# Shaping a minibinder for a Phytophthora NmrA-like protein

The target is an NmrA-like domain-containing protein from Phytophthora, possibly a single domain of it. Its site is an exposed strand flanked by helices and loops. A 63-residue minibinder pairs its second strand with that edge and lays a helix on either side. Every structure and outcome here is computed, and none is measured.

Target sequence: MAYGVKVTEGPNVTKKEVQDLLTQHQIPFTIFYTGLFAEFLPFFLDFHYDEGYMNVVGKGETAFSITARTDVGRFLAHVLSTAPKSALEGAKIPFEAERLSPLQIRDLVEKKLNKKIKIRHADYEENKKKFDTDFAAFLTTLFEEGRGVAGTEQEVHESVAKFFPDWNPAKYESFIA

Starting binder: MKSKEEEIVEKIRKLLKKGKSKEPVLKVTPPGSKRPLVVLIDSPDISDPDAEEIVASIVEELR

Co-folded model of the target and the binder:
């Protein structure tokens, strides 16, 4: 099951169709679940650290998964080159470097940049109305609904411990500038 | 001549493109296996440059 997005709506209908097709034809597959990429996070979520504000849908208390793209590559390469075939075929492997809410990100940004960041709250219901026509609205709606995580905290912890216990990914703070 | 697996991977890539998903679909043969494994990456947001960077990182780490 894809974490953070309902299987029967939007782009996830296509994801379900892909998995069903692979299963139907008995083609072995592995799915890696990840969240948002650290390098472009402010751009995709409409956070404007330079200008001293963040546009946040809803209360901003819902955490989502964050991993740098190169750490995604390192995780996949390690797992695919070291895990036995039996652990990979049919596996659904969630992973994340970190999970943070928008308000936690605000706190990290204020501390690192030594400046105040104003939260500009956007209404959840108004944002949701644009869900089908505006990708930024789609993404931020899903994240506020708790659908931006790679898996549960326990699932992610167990998965990383099983597949790459020495994975030492960068934290989002190192990308704040 | 395409194998069955190659046919299905091509169909999957077409389905992802039609659904406007930019998630990469990889074929990898893990150590000790004679059969390729299809690898999917599920992300809430992935652009063409993101997909290219991730694939490049995987290739470099496997080198």
């Amino acid at each position: 099951m894809a974490y953070g997005v309902k299987v029967t709506e939007g782009p996830n209908v296509t994801k379900k169709e892909v998995q069903d097709l692979l299963t139907q034809h008995q083609i072995p597959f592995t799915i890696f679940y990840t969240g948002l990429f650290a390098e472009f996070l402010p751009f995709f979520l409409d956070f404007h650290y330079d200008e001293g504000y963040m546009n946040v849908v809803g209360k901003g208390e819902t955490a989502f998964s964050i991993t740098a793209r190169t750490d995604v590559g390192r995780f996949l390469a390690h797992v695919l080159s070291t895990a036995p075939k039996s652990a990979l075929e049919g596996a659904k492997i969630p992973f994340e470097a970190e999970r943070l809410s928008p308000l936690q990100i605000r706190d990290l940004v204020e501390k690192k940049l030594n400046k105040k960041i104003k939260i500009r709250h956007a209404d959840y219901e108004e944002n949701k109305k644009k869900f089908d026509t505006d990708f930024a609205a789609f993404l931020t709606t899903l994240f506020e609904e708790g659908r931006g995580v790679a898996g549960t905290e326990q699932e992610v912890h167990e998965s990383v411990a099983k597949f790459f216990p020495d994975w030492n990914p960068a934290k989002y703070e190192s990308f704040i500038a | 001549m395409k194998s069955k697996e190659e046919e299905i991977v091509e169909k999957i890539r077409k389905l992802l493109k039609k659904g406007k998903s930019k998630e990469p679909v990889l074929k990898v043969t893990p150590p000790g296996s004679k059969r390729p494994l299809v690898v999917l990456i599920d992300s809430p947001d992935i652009s063409d440059p993101d997909a290219e960077e991730i694939v490049a990182s995987i290739v470099e780490e496997l080198r």

Each step alters the incumbent, the best design so far. Changed residues always belong to the binder, and the partners they touch belong to the target.

## The central strand and its loops

Is Lys18→Pro with Leu37→Ile and Ser43→Gly predicted to bind more tightly than the starting design? Lys18 has no steady partner, Leu37 touches target Pro28, Phe29, Leu88 and Glu89, and Ser43 hydrogen-bonds to Lys15 and Gly35. No, predicted binding is weaker. The binder shifts, losing the Gly35 bond and several first-helix contacts, perhaps because proline distorts that helix.

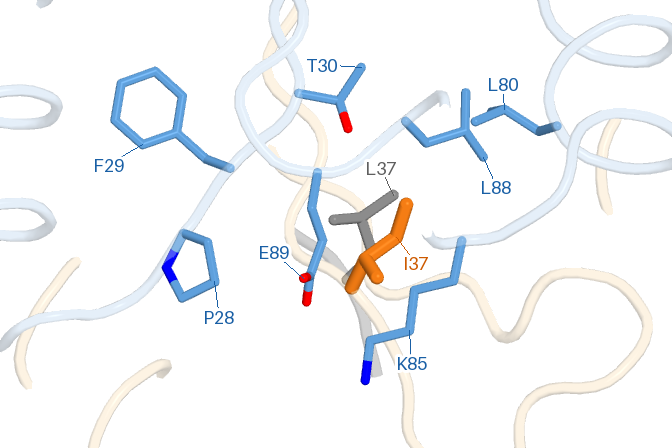
Leu37→Ile is shown near target Pro28, Phe29 and Leu88, with the old side chain gray, the new orange and the target's residues blue. Each close-up shows one of several predicted models, with close polar atoms joined by dashes; the text goes by what most predictions agree on, which may be fewer bonds.

What do Ile8→Leu, Leu37→Asn and Pro44→Leu do to binding? Besides Leu37's patch, these involve target Leu21, His25 and Ile27 under Ile8, and Gly35 and Phe143 under Pro44. Predicted binding falls sharply. No reliable pose emerges, so contacts cannot explain why.

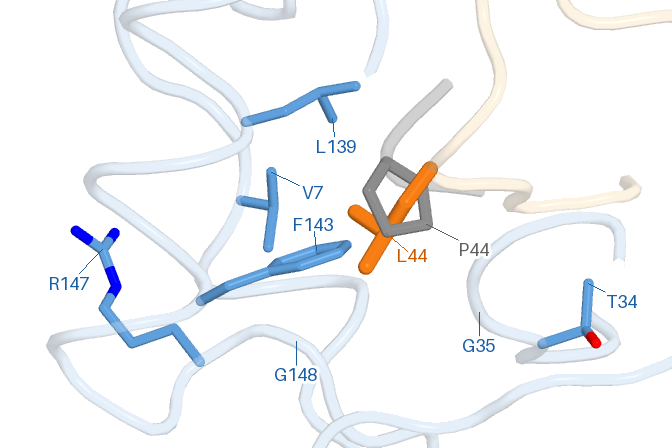
Pro44→Leu is shown near target Gly35 and Phe143.

## The second helix and its surroundings

Can Ile46→Met, Asp50→Val and Glu61→Leu go in without losing predicted binding? Ile46 and Asp50 touch target Phe37, Asp50 forms a salt bridge with Arg69, and Glu61 meets Arg74 and Ala77. Yes, binding is expected to improve, and this becomes the incumbent. Val50 loses the bridge but reaches Phe40, while the other two keep their partners. Extra nonpolar contact may help, though no single change can be credited.

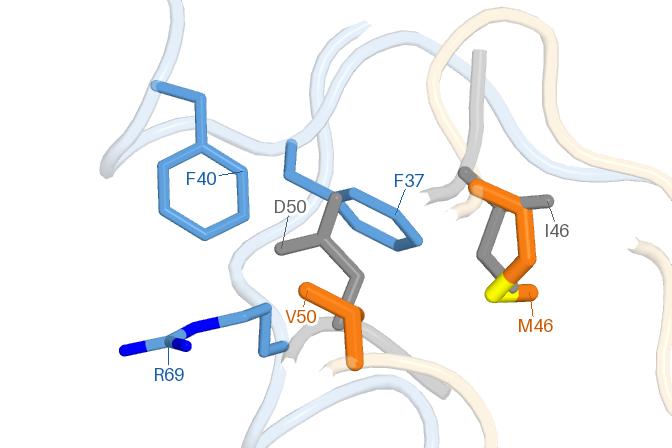
Asp50→Val and Ile46→Met appear with target Phe37, Phe40 and Arg69.

Is Val28→Ile with Ser33→Thr and Ile58→Asp predicted to bind more strongly? Val28 grazes target Leu80, Ser33 grazes Lys85, and Ile58 rests on Gly73 and Leu76. No, it is predicted to be far weaker. There is no dependable pose, but burying aspartate against a nonpolar surface is a plausible cause.

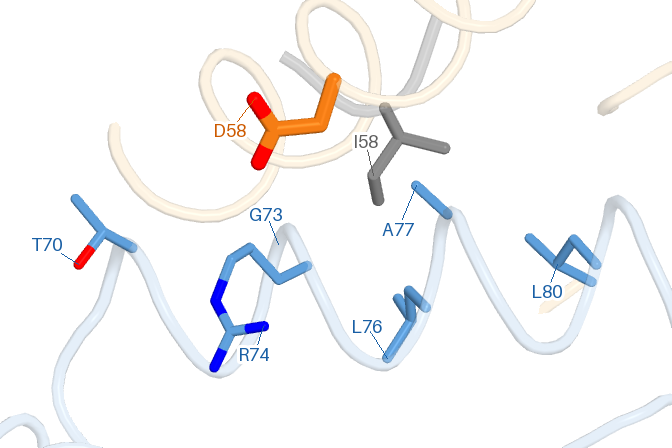
Ile58→Asp is shown near target Gly73 and Leu76.

Do Ser21→Trp, Ser33→Asp and Val50→Tyr tighten computed binding? The serines brush target Pro11, Lys15 and Lys85, while Val50 meets Phe37, Phe40 and Arg69. No, modelled binding is much looser. Trp21 reaches Phe135, Asp33 meets Lys85, and Tyr50 swaps Arg69 for Phe44. The large rings may disturb neighboring packing.

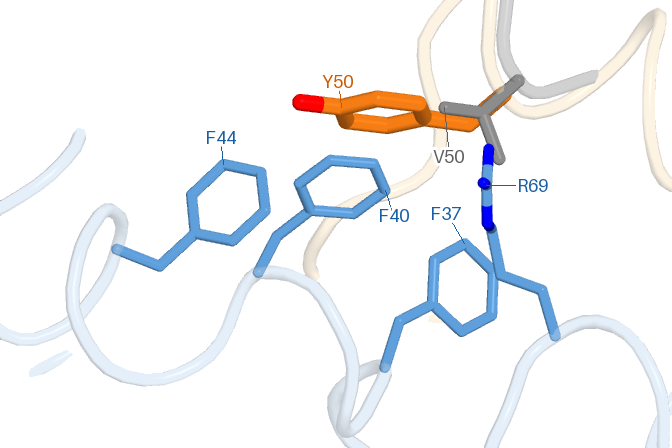
Val50→Tyr appears with target Phe37, Phe40, Phe44 and Arg69.

What is the effect of Lys11→Arg, Glu23→Lys and Ile41→Val? Lys11 touches target Leu21, Glu23 grazes Lys15, and Ile41 rests on Leu76. They badly impair predicted binding. Arg11 keeps its partner, but Lys23 has none and Val41 hardly reaches Leu76. Thinner packing and repulsion from Lys15 could both contribute.

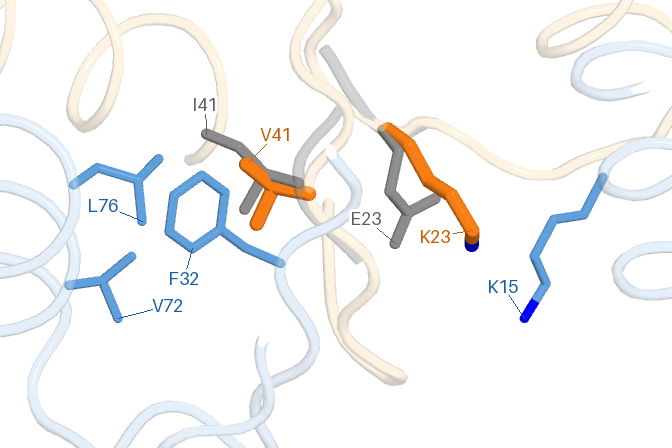
Ile41→Val and Glu23→Lys appear with target Lys15, Phe32 and Leu76.

Is it safe to make Glu23→Gln, Pro24→Ala and Ser57→Tyr? Glu23 skims target Lys15, Pro24 has no steady partner, and Ser57 skims Gly73. Yes, predicted binding improves greatly, and all three carry forward. Gln23 settles against Lys15 and Tyr57 covers Thr70 and Gly73. Glycine's lack of a side chain probably leaves room for the ring, though the three changes share the credit.

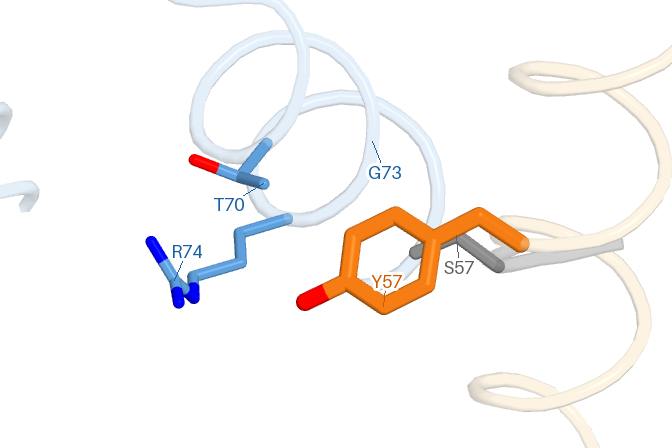
Ser57→Tyr is shown near target Thr70, Gly73 and Arg74.

Are Leu15→Thr, Asp42→Asn and Asp45→Val predicted to strengthen binding? Leu15 touches target Val18, Asp42 forms a salt bridge with Lys15, and Asp45 hydrogen-bonds to Phe37's backbone. No, predicted binding is weaker. Thr15 and Val45 find extra neighbors, which apparently cannot repay the loss of both polar links.

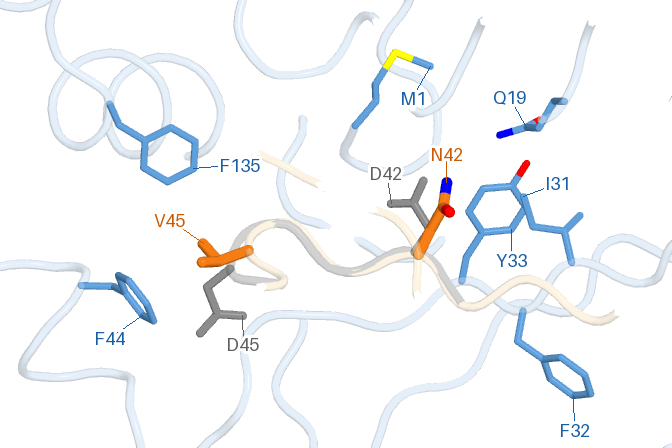
Asp42→Asn and Asp45→Val appear with target Phe32, Tyr33 and Phe44.

Is Ile12→Phe with Tyr57→Arg and Leu62→Tyr expected to bind more tightly than the incumbent? Ile12 touches target Val18 and Leu22, Tyr57 covers Thr70 and Gly73, and Leu62 meets Ala77 and Leu80. No, computed binding is looser. Arg57 leaves Gly73 and Tyr62 leaves Leu80, losses that may outweigh Tyr62's new hydrogen bond to Ala77.

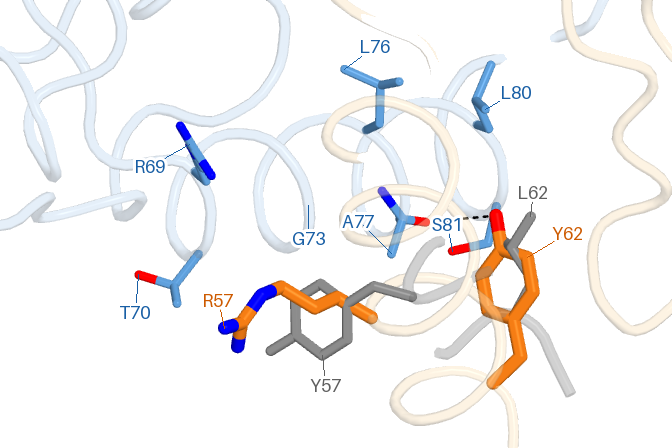
Leu62→Tyr and Tyr57→Arg appear with target Thr70, Gly73, Ala77 and Leu80.

## The first strand and the loops

How do Lys20→Gly, Gln23→Met and Ser43→Ala affect binding? Lys20 lacks a steady partner, Gln23 touches target Lys15, and Ser43 meets Gly35 and Phe37. Predicted binding is about unchanged, so the incumbent stays. Met23 adds Val18 and Ile31, possibly offsetting lost hydrogen bonds to target Gly35 and Pro28.

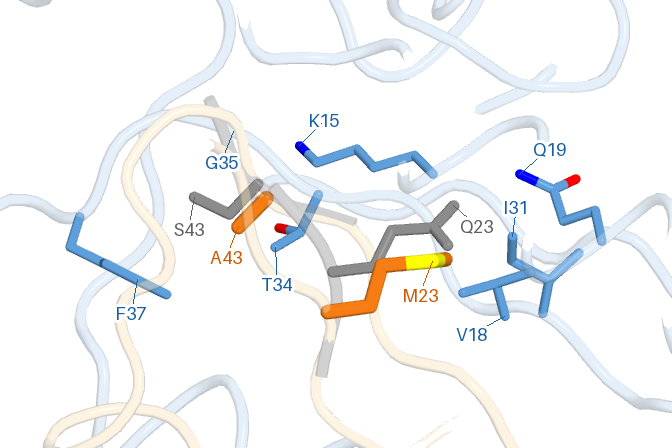
Ser43→Ala and Gln23→Met appear with target Lys15, Val18 and Phe37.

Can modelled binding withstand Ile8→Ser, Val28→Glu and Pro44→Tyr? Ile8 covers target Leu21, His25 and Ile27, Val28 touches Leu80, and Pro44 meets Gly35, Leu36 and Phe143. No, a steep drop is expected. Tyr44 gains contacts, but Ser8 only grazes Ile27 and Glu28 disengages, suggesting that the abandoned hydrophobic patches matter more.

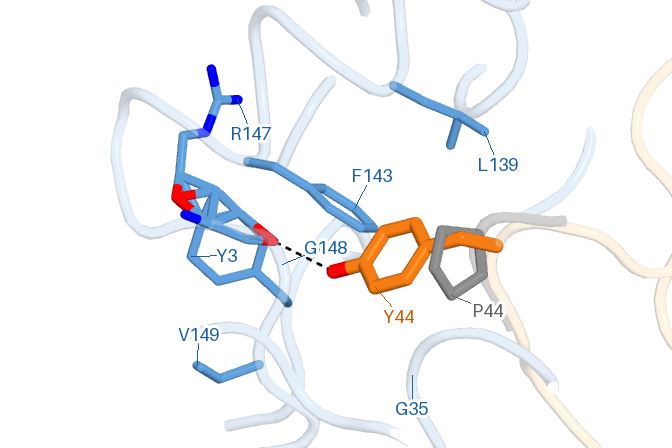
Pro44→Tyr is shown near target Tyr3, Gly35, Phe143 and Arg147.

Is stronger binding predicted for Leu15→Arg, Gln23→Val and Leu62→His? Leu15 touches target Val18, Gln23 touches Lys15, and Leu62 meets Ala77 and Leu80. No, predicted binding is much weaker. Val23 keeps its partner, but Arg15 leaves Val18 and His62 leaves Leu80. Polar groups probably suit these greasy spots poorly.

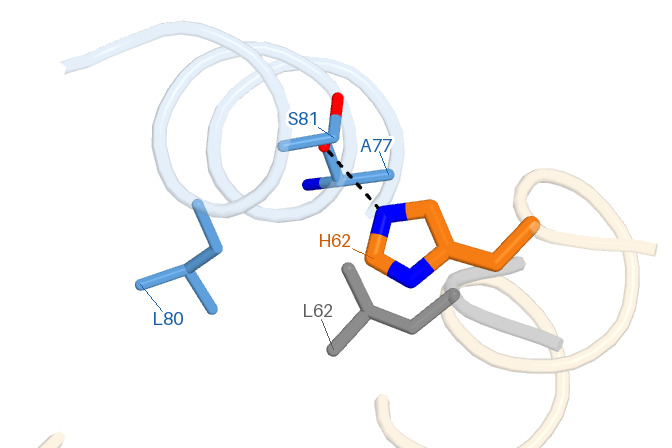
Leu62→His is shown near target Ala77, Leu80 and Ser81.

## Where the first helix meets the central strand

Do Leu15→Met, Leu16→Tyr and Val38→Trp give tighter predicted binding? Both leucines touch target Val18, while Val38 nestles among Leu22, Ile27 and Phe29. No, modelled binding loosens. Met15 and Tyr16 retain Val18, but Trp38 loses Leu22 and a backbone hydrogen bond to Pro28, suggesting it is too bulky.

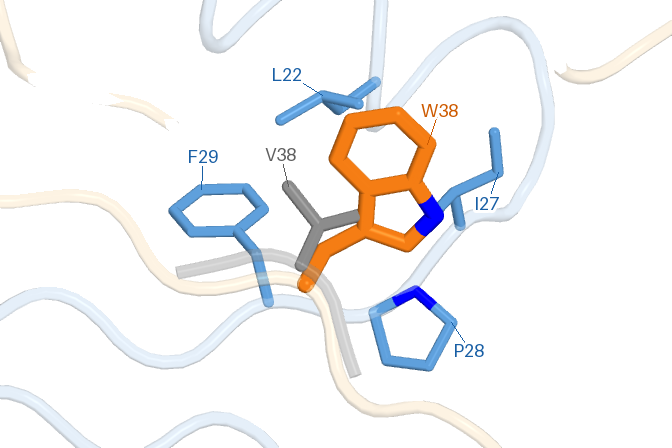
Val38→Trp appears with target Leu22, Ile27, Pro28 and Phe29.

What happens with Leu16→Met, Lys20→Arg and Leu40→Ala? Both leucines touch target Val18, Leu40 also meets Ile31, and Lys20 has no steady partner. Predicted binding suffers. Ala40 keeps its backbone bonds but trades both partners for Phe29, and Met16 only skims Val18, likely leaving that patch underfilled.

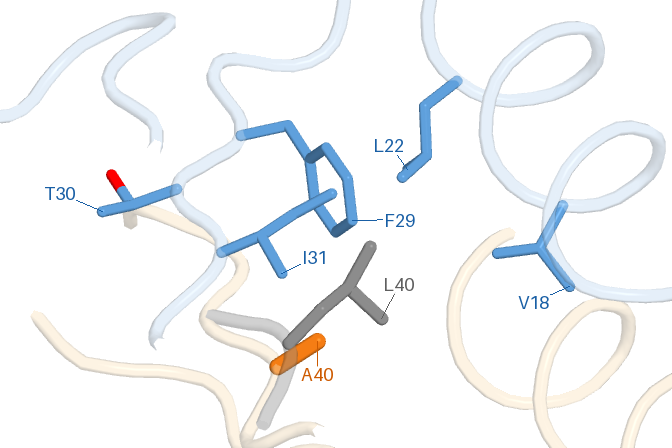
Leu40→Ala is shown near target Val18, Phe29 and Ile31.

Can Leu16→Met, Asp42→Trp and Leu62→Asp be made without cost? Leu16 touches target Val18, Asp42 pairs with Lys15, and Leu62 meets Ala77 and Leu80. No, binding is expected to fall sharply. The binder shifts, Trp42 cannot make the salt bridge, and Asp62 leaves both nonpolar partners. Either loss could be responsible.

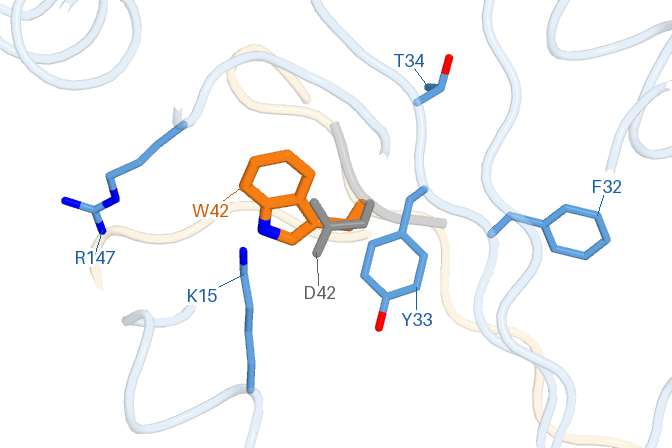
Asp42→Trp is shown near target Lys15 and Tyr33.

Is Ile8→Leu with Lys20→Ile and Val38→Lys predicted to bind more strongly? Ile8 and Val38 share target Ile27, Val38 also bonds to Pro28, and Lys20 lacks a steady partner. No, it is predicted to be far weaker. Leu8 keeps its contacts and Ile20 gains some, but Lys38 loses Ile27 and the Pro28 bond. Its charge probably fits this hydrophobic niche poorly.

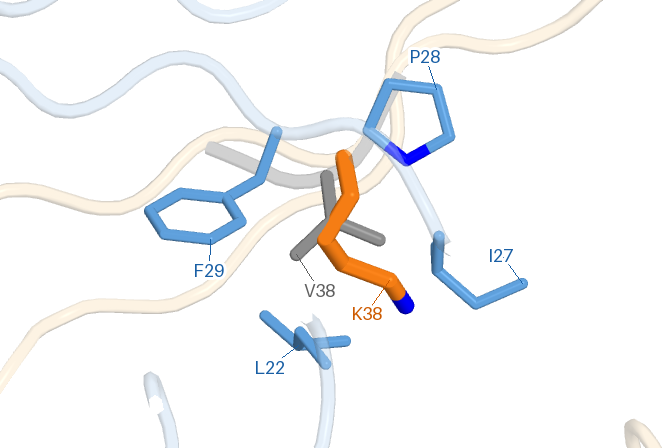
Val38→Lys appears with target Leu22, Ile27, Pro28 and Phe29.

## The rim and the target's arginines

Do Lys18→Glu, Leu37→Ile and Val50→Asp tighten modelled binding? Lys18 has no steady partner, Leu37 spans target Pro28, Phe29, Leu88 and Glu89, and Val50 touches Phe37 and Arg69. No, predicted binding is about as tight, and the incumbent stays. Ile37 meets Lys85 and Leu88, while Asp50 restores the Arg69 salt bridge. Valine at binder position 50 therefore seems optional.

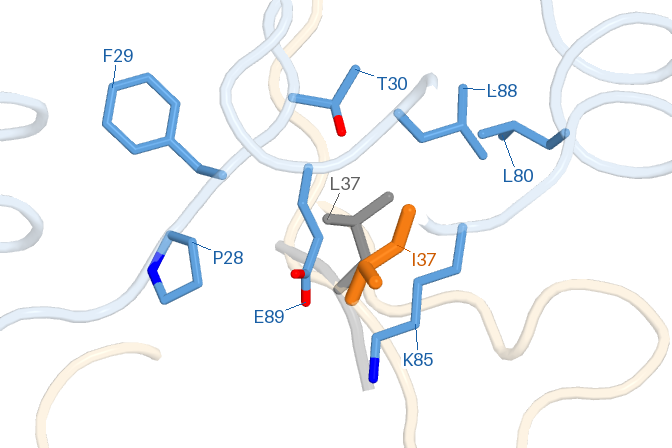
Leu37→Ile is shown near target Pro28, Lys85 and Leu88.

What do Leu16→Glu, Ile54→Lys and Tyr57→Arg do? Leu16 touches target Val18, Ile54 meets Phe37 and Arg69, and Tyr57 covers Thr70 and Gly73. They severely impair computed binding. Glu16 stays against nonpolar Val18, Lys54 sits near positively charged Arg69, and Arg57 disengages. Repulsion and lost packing probably combine.

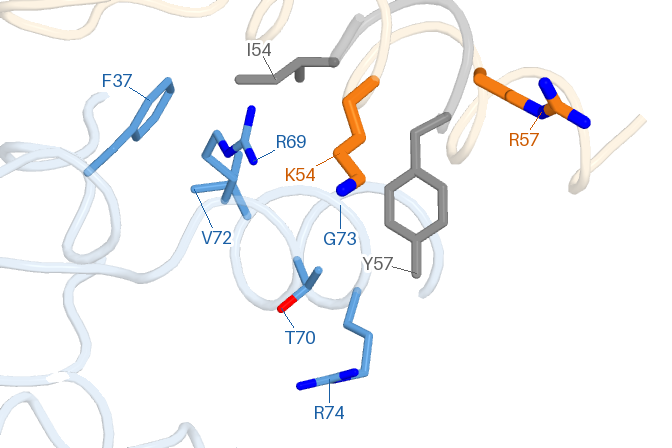
Ile54→Lys and Tyr57→Arg appear with target Phe37, Arg69, Thr70 and Gly73.

Can Gly19→Lys, Gln23→Leu and Leu61→Glu go in without losing predicted binding? Gly19 grazes target Thr14, Gln23 touches Lys15, and Leu61 meets Arg74 and Ala77. Yes, binding is expected to hold steady, though the incumbent stays. Lys19 rests on Thr14, Leu23 adds Val18, and Glu61 keeps only Ala77, so small gains and losses may cancel.

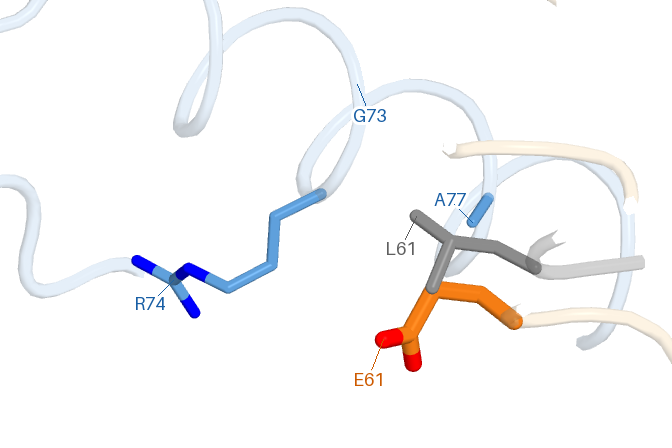
Leu61→Glu is shown near target Gly73, Arg74 and Ala77.

## The whole interface

The best design carries Glu23→Gln, Pro24→Ala, Ile46→Met, Asp50→Val, Ser57→Tyr and Glu61→Leu. It is predicted to bind far better than the start, with a confidently modelled interface.

Final binder: MKSKEEEIVEKIRKLLKKGKSKQAVLKVTPPGSKRPLVVLIDSPDMSDPVAEEIVAYIVELLR

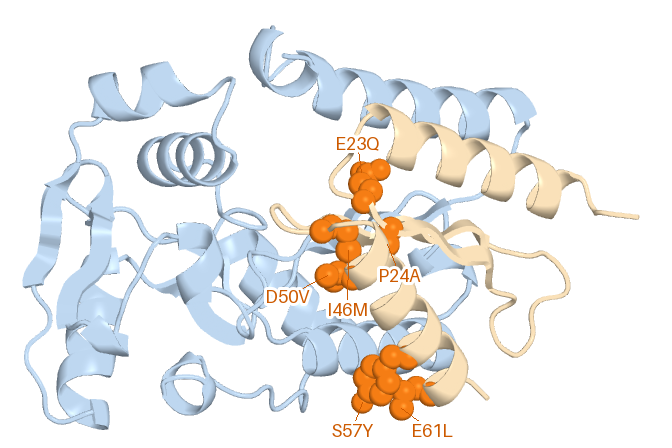
The final complex shows the target in pale blue, the binder in pale orange and the changed side chains as orange spheres.

Because changes came in groups, preferences at single positions are inferences. The predictions favor a binder strand whose positions 38, 40 and 42 pair with the target's backbone from Pro28 to Thr34. That strand does best with compact valine at 38, larger aliphatic side chains at 40 and 41, and aspartate at 42 facing target Lys15.

On the flanks, they favor hydrophobic binder residues at 8, 12, 15 and 16 along the target helix bearing Val18, at 54 against Phe37, and at 58 and 62 against Leu76 and Leu80. Tyrosine at 57, over target Gly73, accompanies the largest predicted gain. Binder positions 23, 50 and 61 allow more variety.

The predictions argue against putting charges on the hydrophobic patches, placing lysine beside target Lys15 or Arg69, shortening the strand's nonpolar side chains, or forcing large rings into binder positions 38, 42 and 50.